# Side-chain edits in a minibinder against oxidized purine nucleoside triphosphate hydrolase

The target is oxidized purine nucleoside triphosphate hydrolase from Micrococcales.

Target sequence: MSTMLSSREARRLTHPGGSGMLAVMMTPMCLVFLLRDTPGGQEVLLGLKQRGFGTGRIVGIGGHVEPGETDLEAGVRETFEETGLRVAPADLYDAGRVVFRFPASPGTDMSVALYRTTTWTGELVASDELDPQWHPVAALPTDRMWDDSRIWLPHVLRGELIDADITYDRSGSLVAQVSLIVLPDPKPARSTISR

Starting binder sequence: IKIESLEVIVEPLNEDRLVVWVILKADGIKYIKYFLVPAKGFSDDNFDYDVEVEKISDTEINVEVEIVLYSDETGEIIILDVNINVVKN

Predicted structure:
């Protein structure tokens, strides 16, 4: 459909030459959403931030992409560091990207690679920085998350591929505008190599 | 390009701000715009908001959505009209 992505081919959107692709000064970040099925419905693993910037907020699992790391490698590393869970790179599915712009704080803009998975090993372990907890997808704790999450996170959790550009207001606490492209859920039975 | 649906939703965010959502579905892709407008200080004048959605395919196509909002002296916001124009480049 748009770009080379199709049910027969790779599903990754080519990001247009718009605002998300031009910001060379953006901090590279990743987020990984672990999903599980329960009798009460689908749940996603999120973390209660224990210290530092954003303490008391519920955030996604992830963090900075380090020099020499790919976005995928950062996702694997951060998941283990923050949760104790091990995710194979082949089990991380691309969910797209979100760019965050903070006009009142130049140099703090972020480009965030998004992944989701239903497959991992190990046992969940809290850290001093983050207390990971399962949350119902049907009742996300958006009032305790950053203001942007209510806008794009439900699309990712439905399995849709997104490309988002989000600008915060001068306070840095409210979303002022969004440009969001959503592709339907890729069909894993045709593109996934199982093992 | 096949436009499948267009939704425009205006809802309060707080006492000073409204949120406008524009959700366009075309060729299986959703294009979502979200922006804030003032909830107070509207006069009898109309507000016009344009949403430009670019479809990435083998051609560059702009879809313009014009939203006409009206605010009466009580501050109530009404969607008076929504216009869609497809412009090829």

All structures here are predicted, and every effect on binding is computed from them rather than measured.

Mutant 1. Relative to the starting binder, our first reference, Lys30→Trp, Ile32→Tyr and Leu36→Tyr make the predicted interaction far weaker. The original residues lie along binder strand 3 and form backbone hydrogen bonds with target Val182, Leu180 and Ala176, respectively, while packing against them. The mutant cannot be placed reliably on the target. Three aromatic rings may crowd this strand pairing, though no single edit can be blamed.

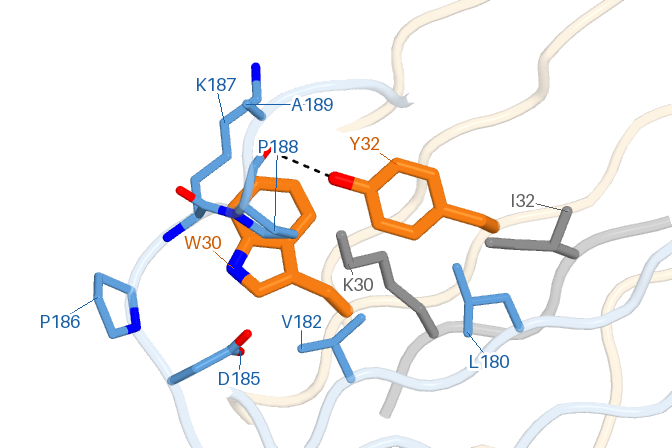
Ile32→Tyr and Lys30→Trp near target Leu180 and Val182, with old side chains gray, new ones orange and target residues blue. Throughout, dashed lines are the polar contacts of just the one model drawn; a bond that most other predictions lack is treated as absent in the text.

Mutant 2. The expected effect of Lys30→Arg, Ile32→Val and Lys33→Arg on affinity is strongly detrimental. In the reference, binder Lys33 hydrogen-bonds to target Ser179, and binder Lys30 sits near the like-charged target Arg158. The edits keep both charges and trim one carbon from position 32, yet no dependable complex emerges. Strand 3 appears sensitive even to conservative changes made together.

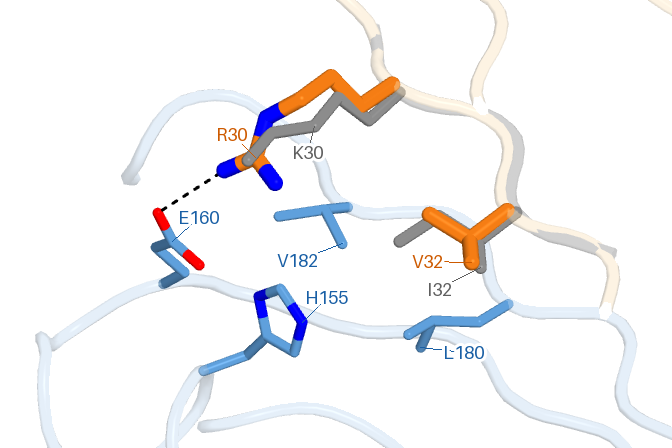
Lys30→Arg and Ile32→Val, with target His155, Glu160, Leu180 and Val182.

Mutant 3. Asn14→Leu with Ile32→Trp is a large predicted loss for binding. Binder Asn14, on strand 1, only grazes target Leu174, whereas binder Ile32 rests against target Leu180. The mutant's binding geometry is uncertain. Larger and smaller residues at position 32 have now accompanied losses, which suggests a close fit for isoleucine, although other edits were always present.

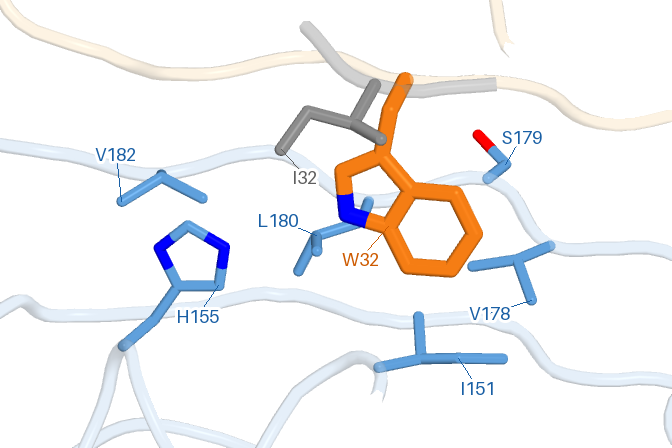
Ile32→Trp overlaid on the reference pose, with target Ile151, His155 and Leu180.

Mutant 4. Versus the reference, the mutant with Gly28→Val and Tyr34→His is predicted to bind far worse. Binder Gly28 is a loop residue at the margin of the interface. Binder Tyr34 is central: it hydrogen-bonds to target Arg150 and packs against target Ile151, Val175, Gln177 and Val178. There is no trustworthy pose to inspect, but a smaller, more polar histidine plausibly fills this site poorly.

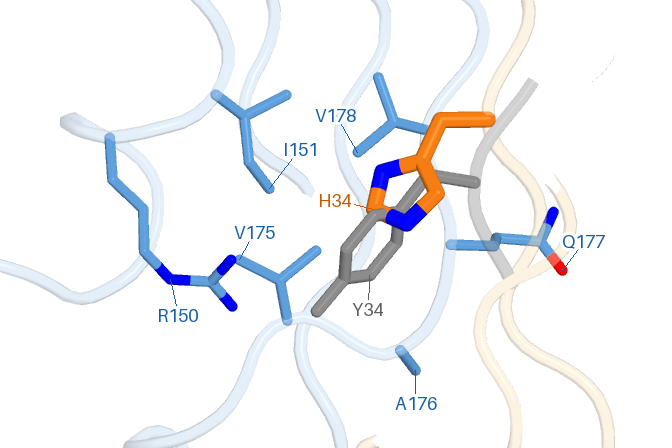
Tyr34→His overlaid on the reference pose, among target Arg150, Ile151, Val175 and Val178.

Mutant 5. For Val22→Thr and Asn83→Phe, the computed effect is about neutral for binding. These positions, on binder strands 2 and 6, make no lasting contact with the target before or after the edits, although the pose shifts. An added hydrophobic ring presumably offers little when it has no partner. The reference stays.

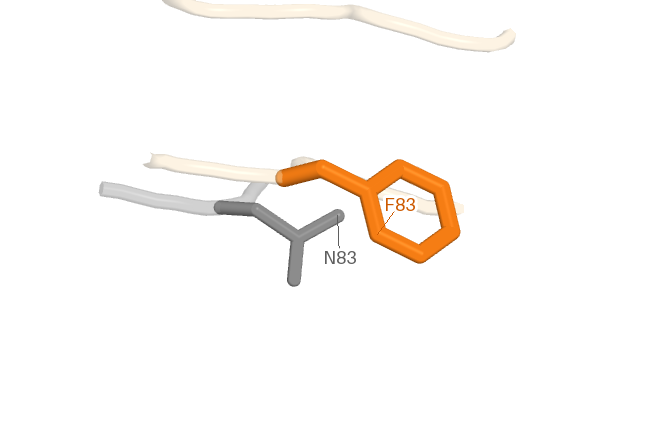
Asn83→Phe, with no target residue near enough to draw.

Mutant 6. With Asp27→Val and Tyr34→Gln, the binder's modelled hold on the target loosens greatly. Binder loop position 27 has no steady contact in either form. Gln34 keeps backbone pairing and packing with target Val178 but loses the bond to target Arg150 and the ring's other contacts. In the shifted pose, binder Lys33, Gln34 and Phe35 reach target His15, and Phe35 also meets target Leu13. These additions apparently cannot replace what tyrosine supplies.

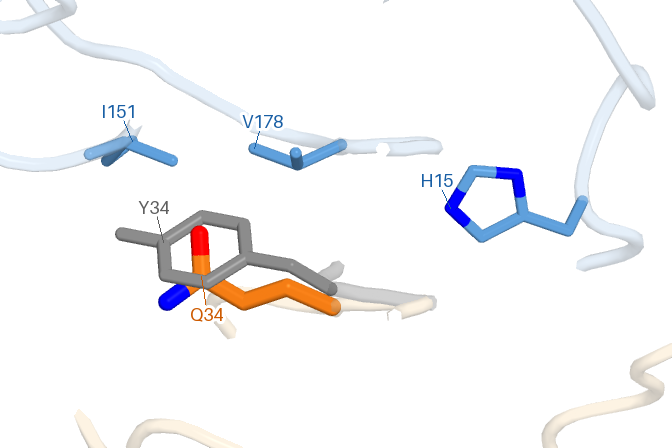
Tyr34→Gln with target His15, Ile151 and Val178, the old binder overlaid on the new pose.

Mutant 7. Relative to the reference, Asp27→Phe and Ile56→Tyr make the predicted interaction much weaker. Neither original residue, one in a binder loop and one on strand 4, touches the target consistently, and the mutant has no well-defined placement. The contacts do not explain this loss.

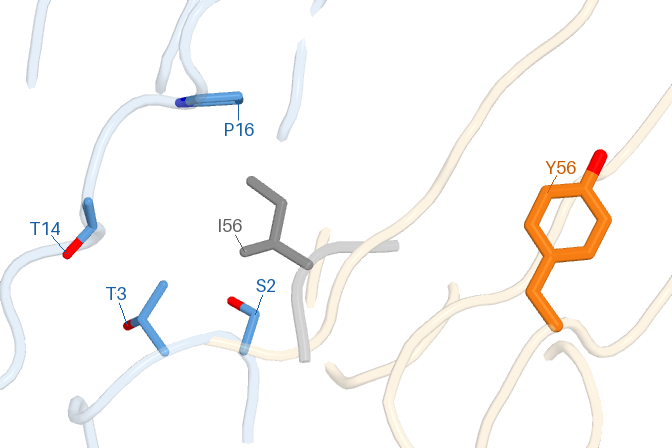
Ile56→Tyr overlaid on the reference pose, with target Ser2, Thr3, Thr14 and Pro16.

Mutant 8. The expected effect of Tyr31→Glu and Tyr34→Phe on affinity is severely detrimental. The first edit puts a charge where a ring lay against target Ile181. The second keeps the ring but removes the hydroxyl suited to bonding with target Arg150. Either could matter, and with two edits and an unreliable pose we cannot separate them.

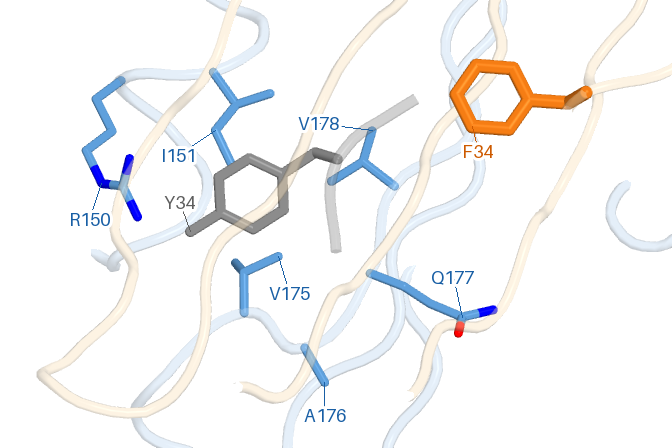
Tyr34→Phe overlaid on the reference pose, with target Arg150, Ile151 and Val178.

Mutant 9. Trp21→Tyr, Gly28→Ile and Ile56→Ser together are a large computed loss for binding. Binder Trp21 reaches from strand 2 to target Ile151, and a smaller ring may cover that hydrophobic side chain less well. Replacing glycine with a branched residue could also strain the binder's loop. Both ideas are tentative, since the mutant finds no convincing position on the target.

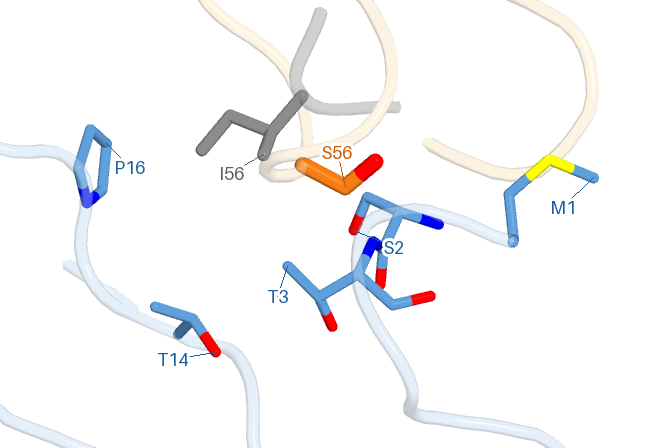
Ile56→Ser overlaid on the reference pose, with target Met1, Ser2, Thr14 and Pro16.

Mutant 10. Versus the reference, the combination of Lys30→Val, Tyr31→Phe and Lys33→Asn is predicted to bind worse. Binder Val30 keeps the backbone bond to target Val182 but no longer packs there, and the shorter Asn33 loses the hydrogen bond to target Ser179. Binder Phe31 still covers target Ile181, and a shift brings binder Leu36 against target Val175. Removing the positive charge near target Arg158 seems insufficient to offset the lost contacts.

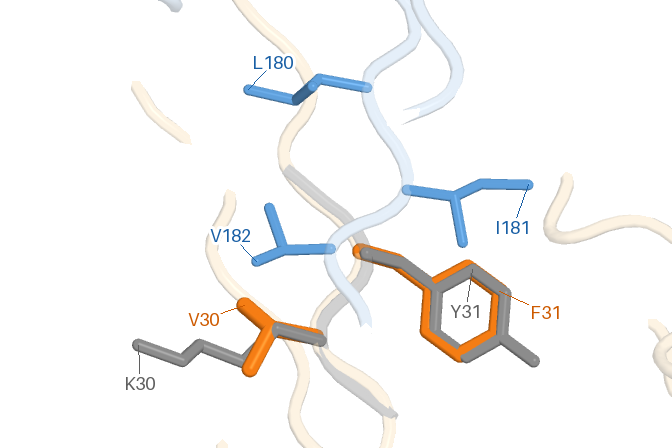
Lys30→Val and Tyr31→Phe with target Leu180, Ile181 and Val182, the old binder overlaid on the new pose.

Mutant 11. For Ile29→Val and Leu36→Lys, the computed effect is highly unfavorable for binding. Binder Ile29 only brushes target residues 181 to 183, while binder Leu36 pairs with and packs against target Ala176. The new arrangement is uncertain, but a charged lysine is probably a poor match for this nonpolar stretch of the target.

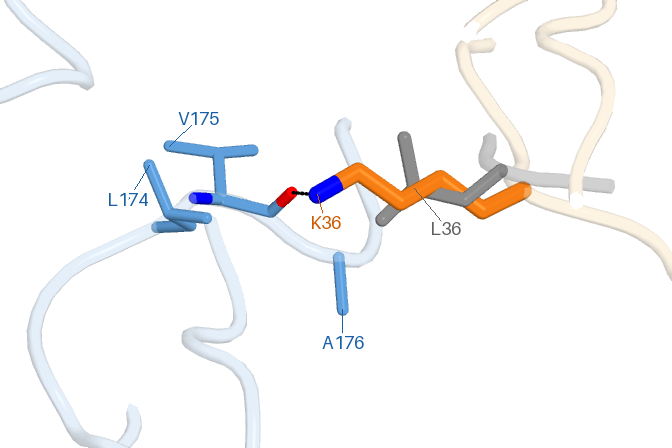
Leu36→Lys beside target Leu174, Val175 and Ala176.

Mutant 12. With Arg17→Asn and Lys33→Glu, the binder's modelled hold on the target tightens. Position 17, on binder strand 2, trades a glancing contact with target Asp169 for one with target Leu174. Binder Glu33 bonds to and packs against target Ser179 as lysine did, so that contact accepts either charge. The pose shifts, bringing binder Leu36 onto target Leu174 and binder Ser57 onto target Ile181, which may account for the gain. Both edits carry forward into the new reference.

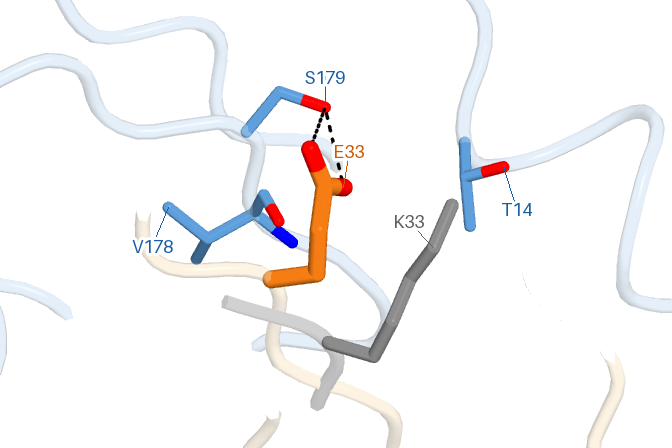
Lys33→Glu with target Thr14, Val178 and Ser179, the old binder overlaid on the new pose.

Mutant 13. Relative to this reference, Glu33→Lys and Asn46→Asp make the predicted interaction far weaker. No reliable complex is obtained, although lysine at binder position 33 bonded to target Ser179 in the starting design, and binder Asn46 lies in a loop without steady target contact. The contacts offer no clear reason for the drop.

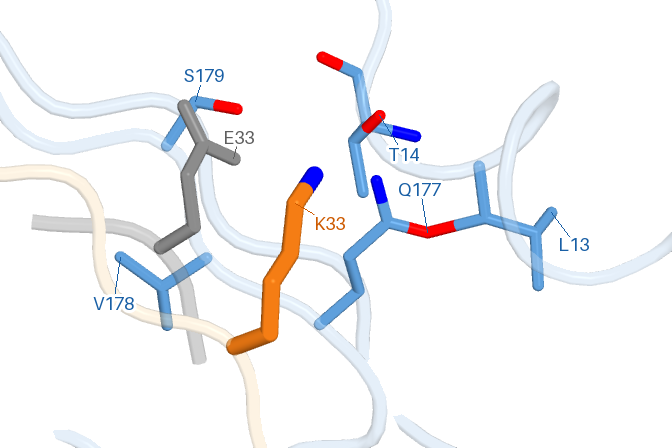
Glu33→Lys overlaid on the reference pose, with target Leu13, Thr14, Gln177 and Ser179.

Mutant 14. The expected effect of Glu33→Lys and Leu36→Pro on affinity is beneficial. Binder Lys33 keeps the bond to target Ser179. Binder Pro36 packs against target Val175 and Ala176, giving up contact with target Leu174 and the backbone bond to Ala176, as fits a residue with no amide hydrogen. The binder adopts a different pose, so the gain may reflect overall placement more than any local contact. This mutant becomes the reference.

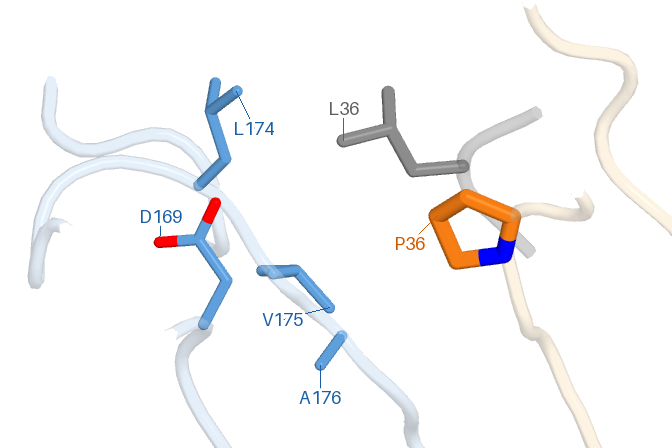
Leu36→Pro with target Asp169, Leu174, Val175 and Ala176.

Mutant 15. Tyr31→His, Pro36→Leu and Asn46→Asp together are a predicted gain for binding. Binder Leu36 recovers the backbone bond to target Ala176 and packs across target residues 174 to 176. As the pose shifts, binder Leu13 meets target Leu174, and binder Pro38 and Ile78 engage target Arg11. Binder His31 only skims target Leu180 and Ile181, and binder Asp46 has no steady partner. Notice, however, that this sequence differs from mutant 13 only at position 31. Histidine therefore matters in this background, perhaps by letting the binder settle differently. All three edits pass into the new reference.

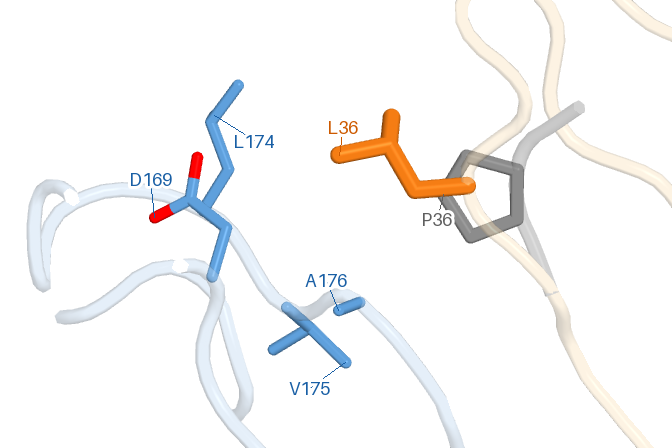
Pro36→Leu with target Asp169, Leu174, Val175 and Ala176.

Mutant 16. Versus the reference, the mutant with Lys30→Val and Val37→Thr is predicted to bind far worse. Binder Val37 has no regular target contact, while binder Lys30 pairs with and lies against target Val182. The pose is now unresolved. Valine at position 30 also accompanied a loss in mutant 10, suggesting that lysine's long aliphatic stem provides useful packing, though neither mutant isolates the edit.

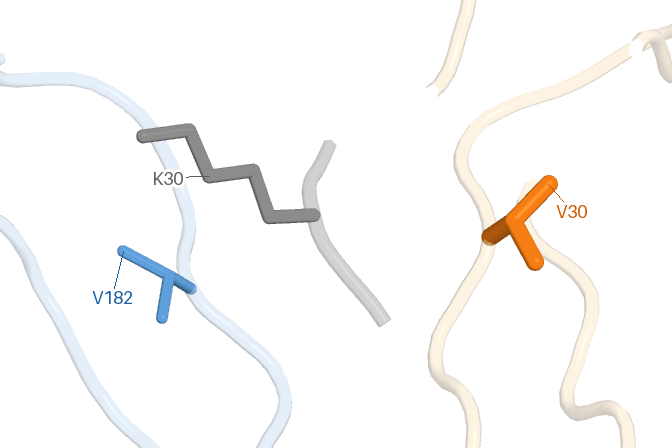
Lys30→Val overlaid on the reference pose, beside target Val182.

Mutant 17. For Tyr34→Lys and Asp81→Glu, the computed effect is strongly unfavorable for binding. Binder Lys34 retains contact with target Ile151 and Val178 but loses target Val175 and the hydrogen bond to target Arg150, whose charge it may repel. Binder Glu81 keeps the salt bridge to target Arg12 and adds backbone bonds to target Leu13 and His15. Elsewhere, binder His31 gains packing with target Ile181, while binder Leu13 leaves target Leu174. Losing tyrosine is the likelier cause of the decline.

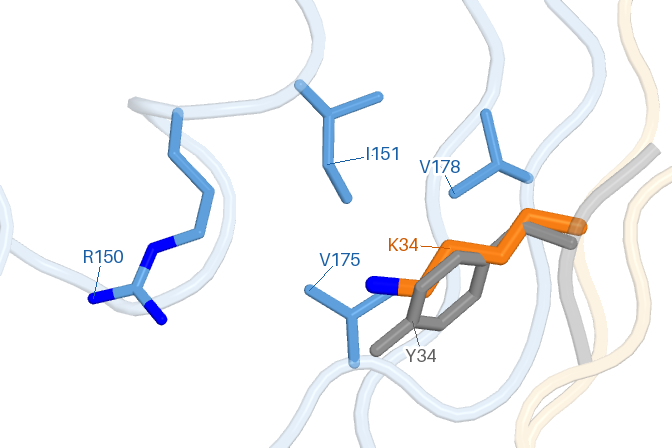
Tyr34→Lys among target Arg150, Ile151, Val175 and Val178.

Mutant 18. With Ile79→Gly and Asn83→Ser, the binder's modelled hold on the target is essentially unchanged. These strand 6 positions lose their hydrogen bonds to target Arg11 and His15, respectively. The shifted pose also separates binder Pro38 and Ile78 from target Arg11, and binder Leu13 from target Leu174, while binder Tyr34 gains contact with target Gln177. We can infer that these outlying contacts contribute little or are readily compensated. Neither edit is kept.

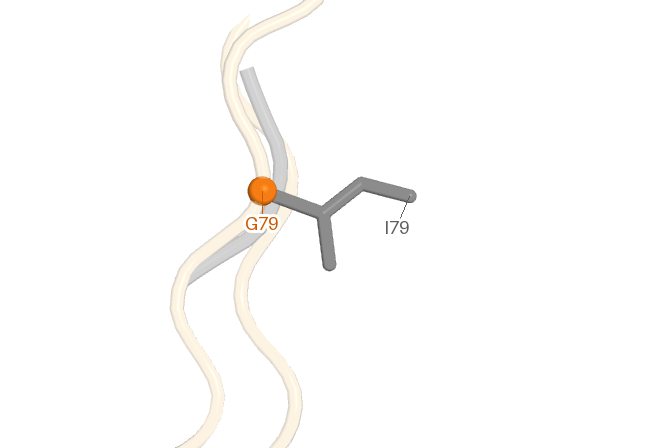
Ile79→Gly, the old binder overlaid on the new pose, with no target residue near enough to draw.

The best design overall is mutant 15, which has a confidently modelled interface and is predicted to bind far better than the start. Positions 33 and 36 have returned to their original residues, so its net edits are Arg17→Asn, Tyr31→His and Asn46→Asp.

Final binder sequence: IKIESLEVIVEPLNEDNLVVWVILKADGIKHIKYFLVPAKGFSDDDFDYDVEVEKISDTEINVEVEIVLYSDETGEIIILDVNINVVKN

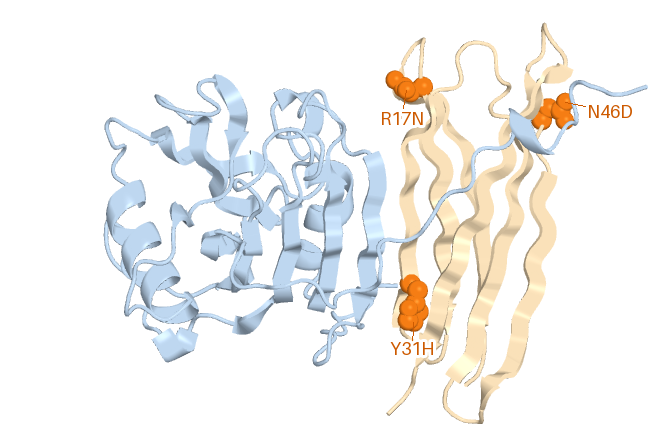
The whole final complex, with the target pale blue, the binder pale orange and side chains that differ from the start as orange spheres.

What does this target want from a binder? The predictions favor backbone pairing between binder positions 30, 32, 34 and 36 and target Val182, Leu180, Val178 and Ala176. Along that binder strand, they favor a long lysine at 30, isoleucine at 32, and a long polar residue at 33, lysine or glutamate, that reaches target Ser179. Tyrosine at 34 combines hydrophobic packing with a bond to target Arg150. Position 36 suits a nonpolar, nonaromatic residue, leucine or, in another pose, proline. At 31, histidine is preferred to tyrosine in the final background.

Around this core, binder Trp21 covers target Ile151, and binder Asp81 pairs with target Arg12, while the contacts at binder positions 79 and 83 appear dispensable. Bearing in mind that the edits came in groups, the predictions argue against replacing binder Tyr34, resizing Ile32, shortening the side chains at 30 or 33, or putting a positive charge or a bulky aromatic ring at 36.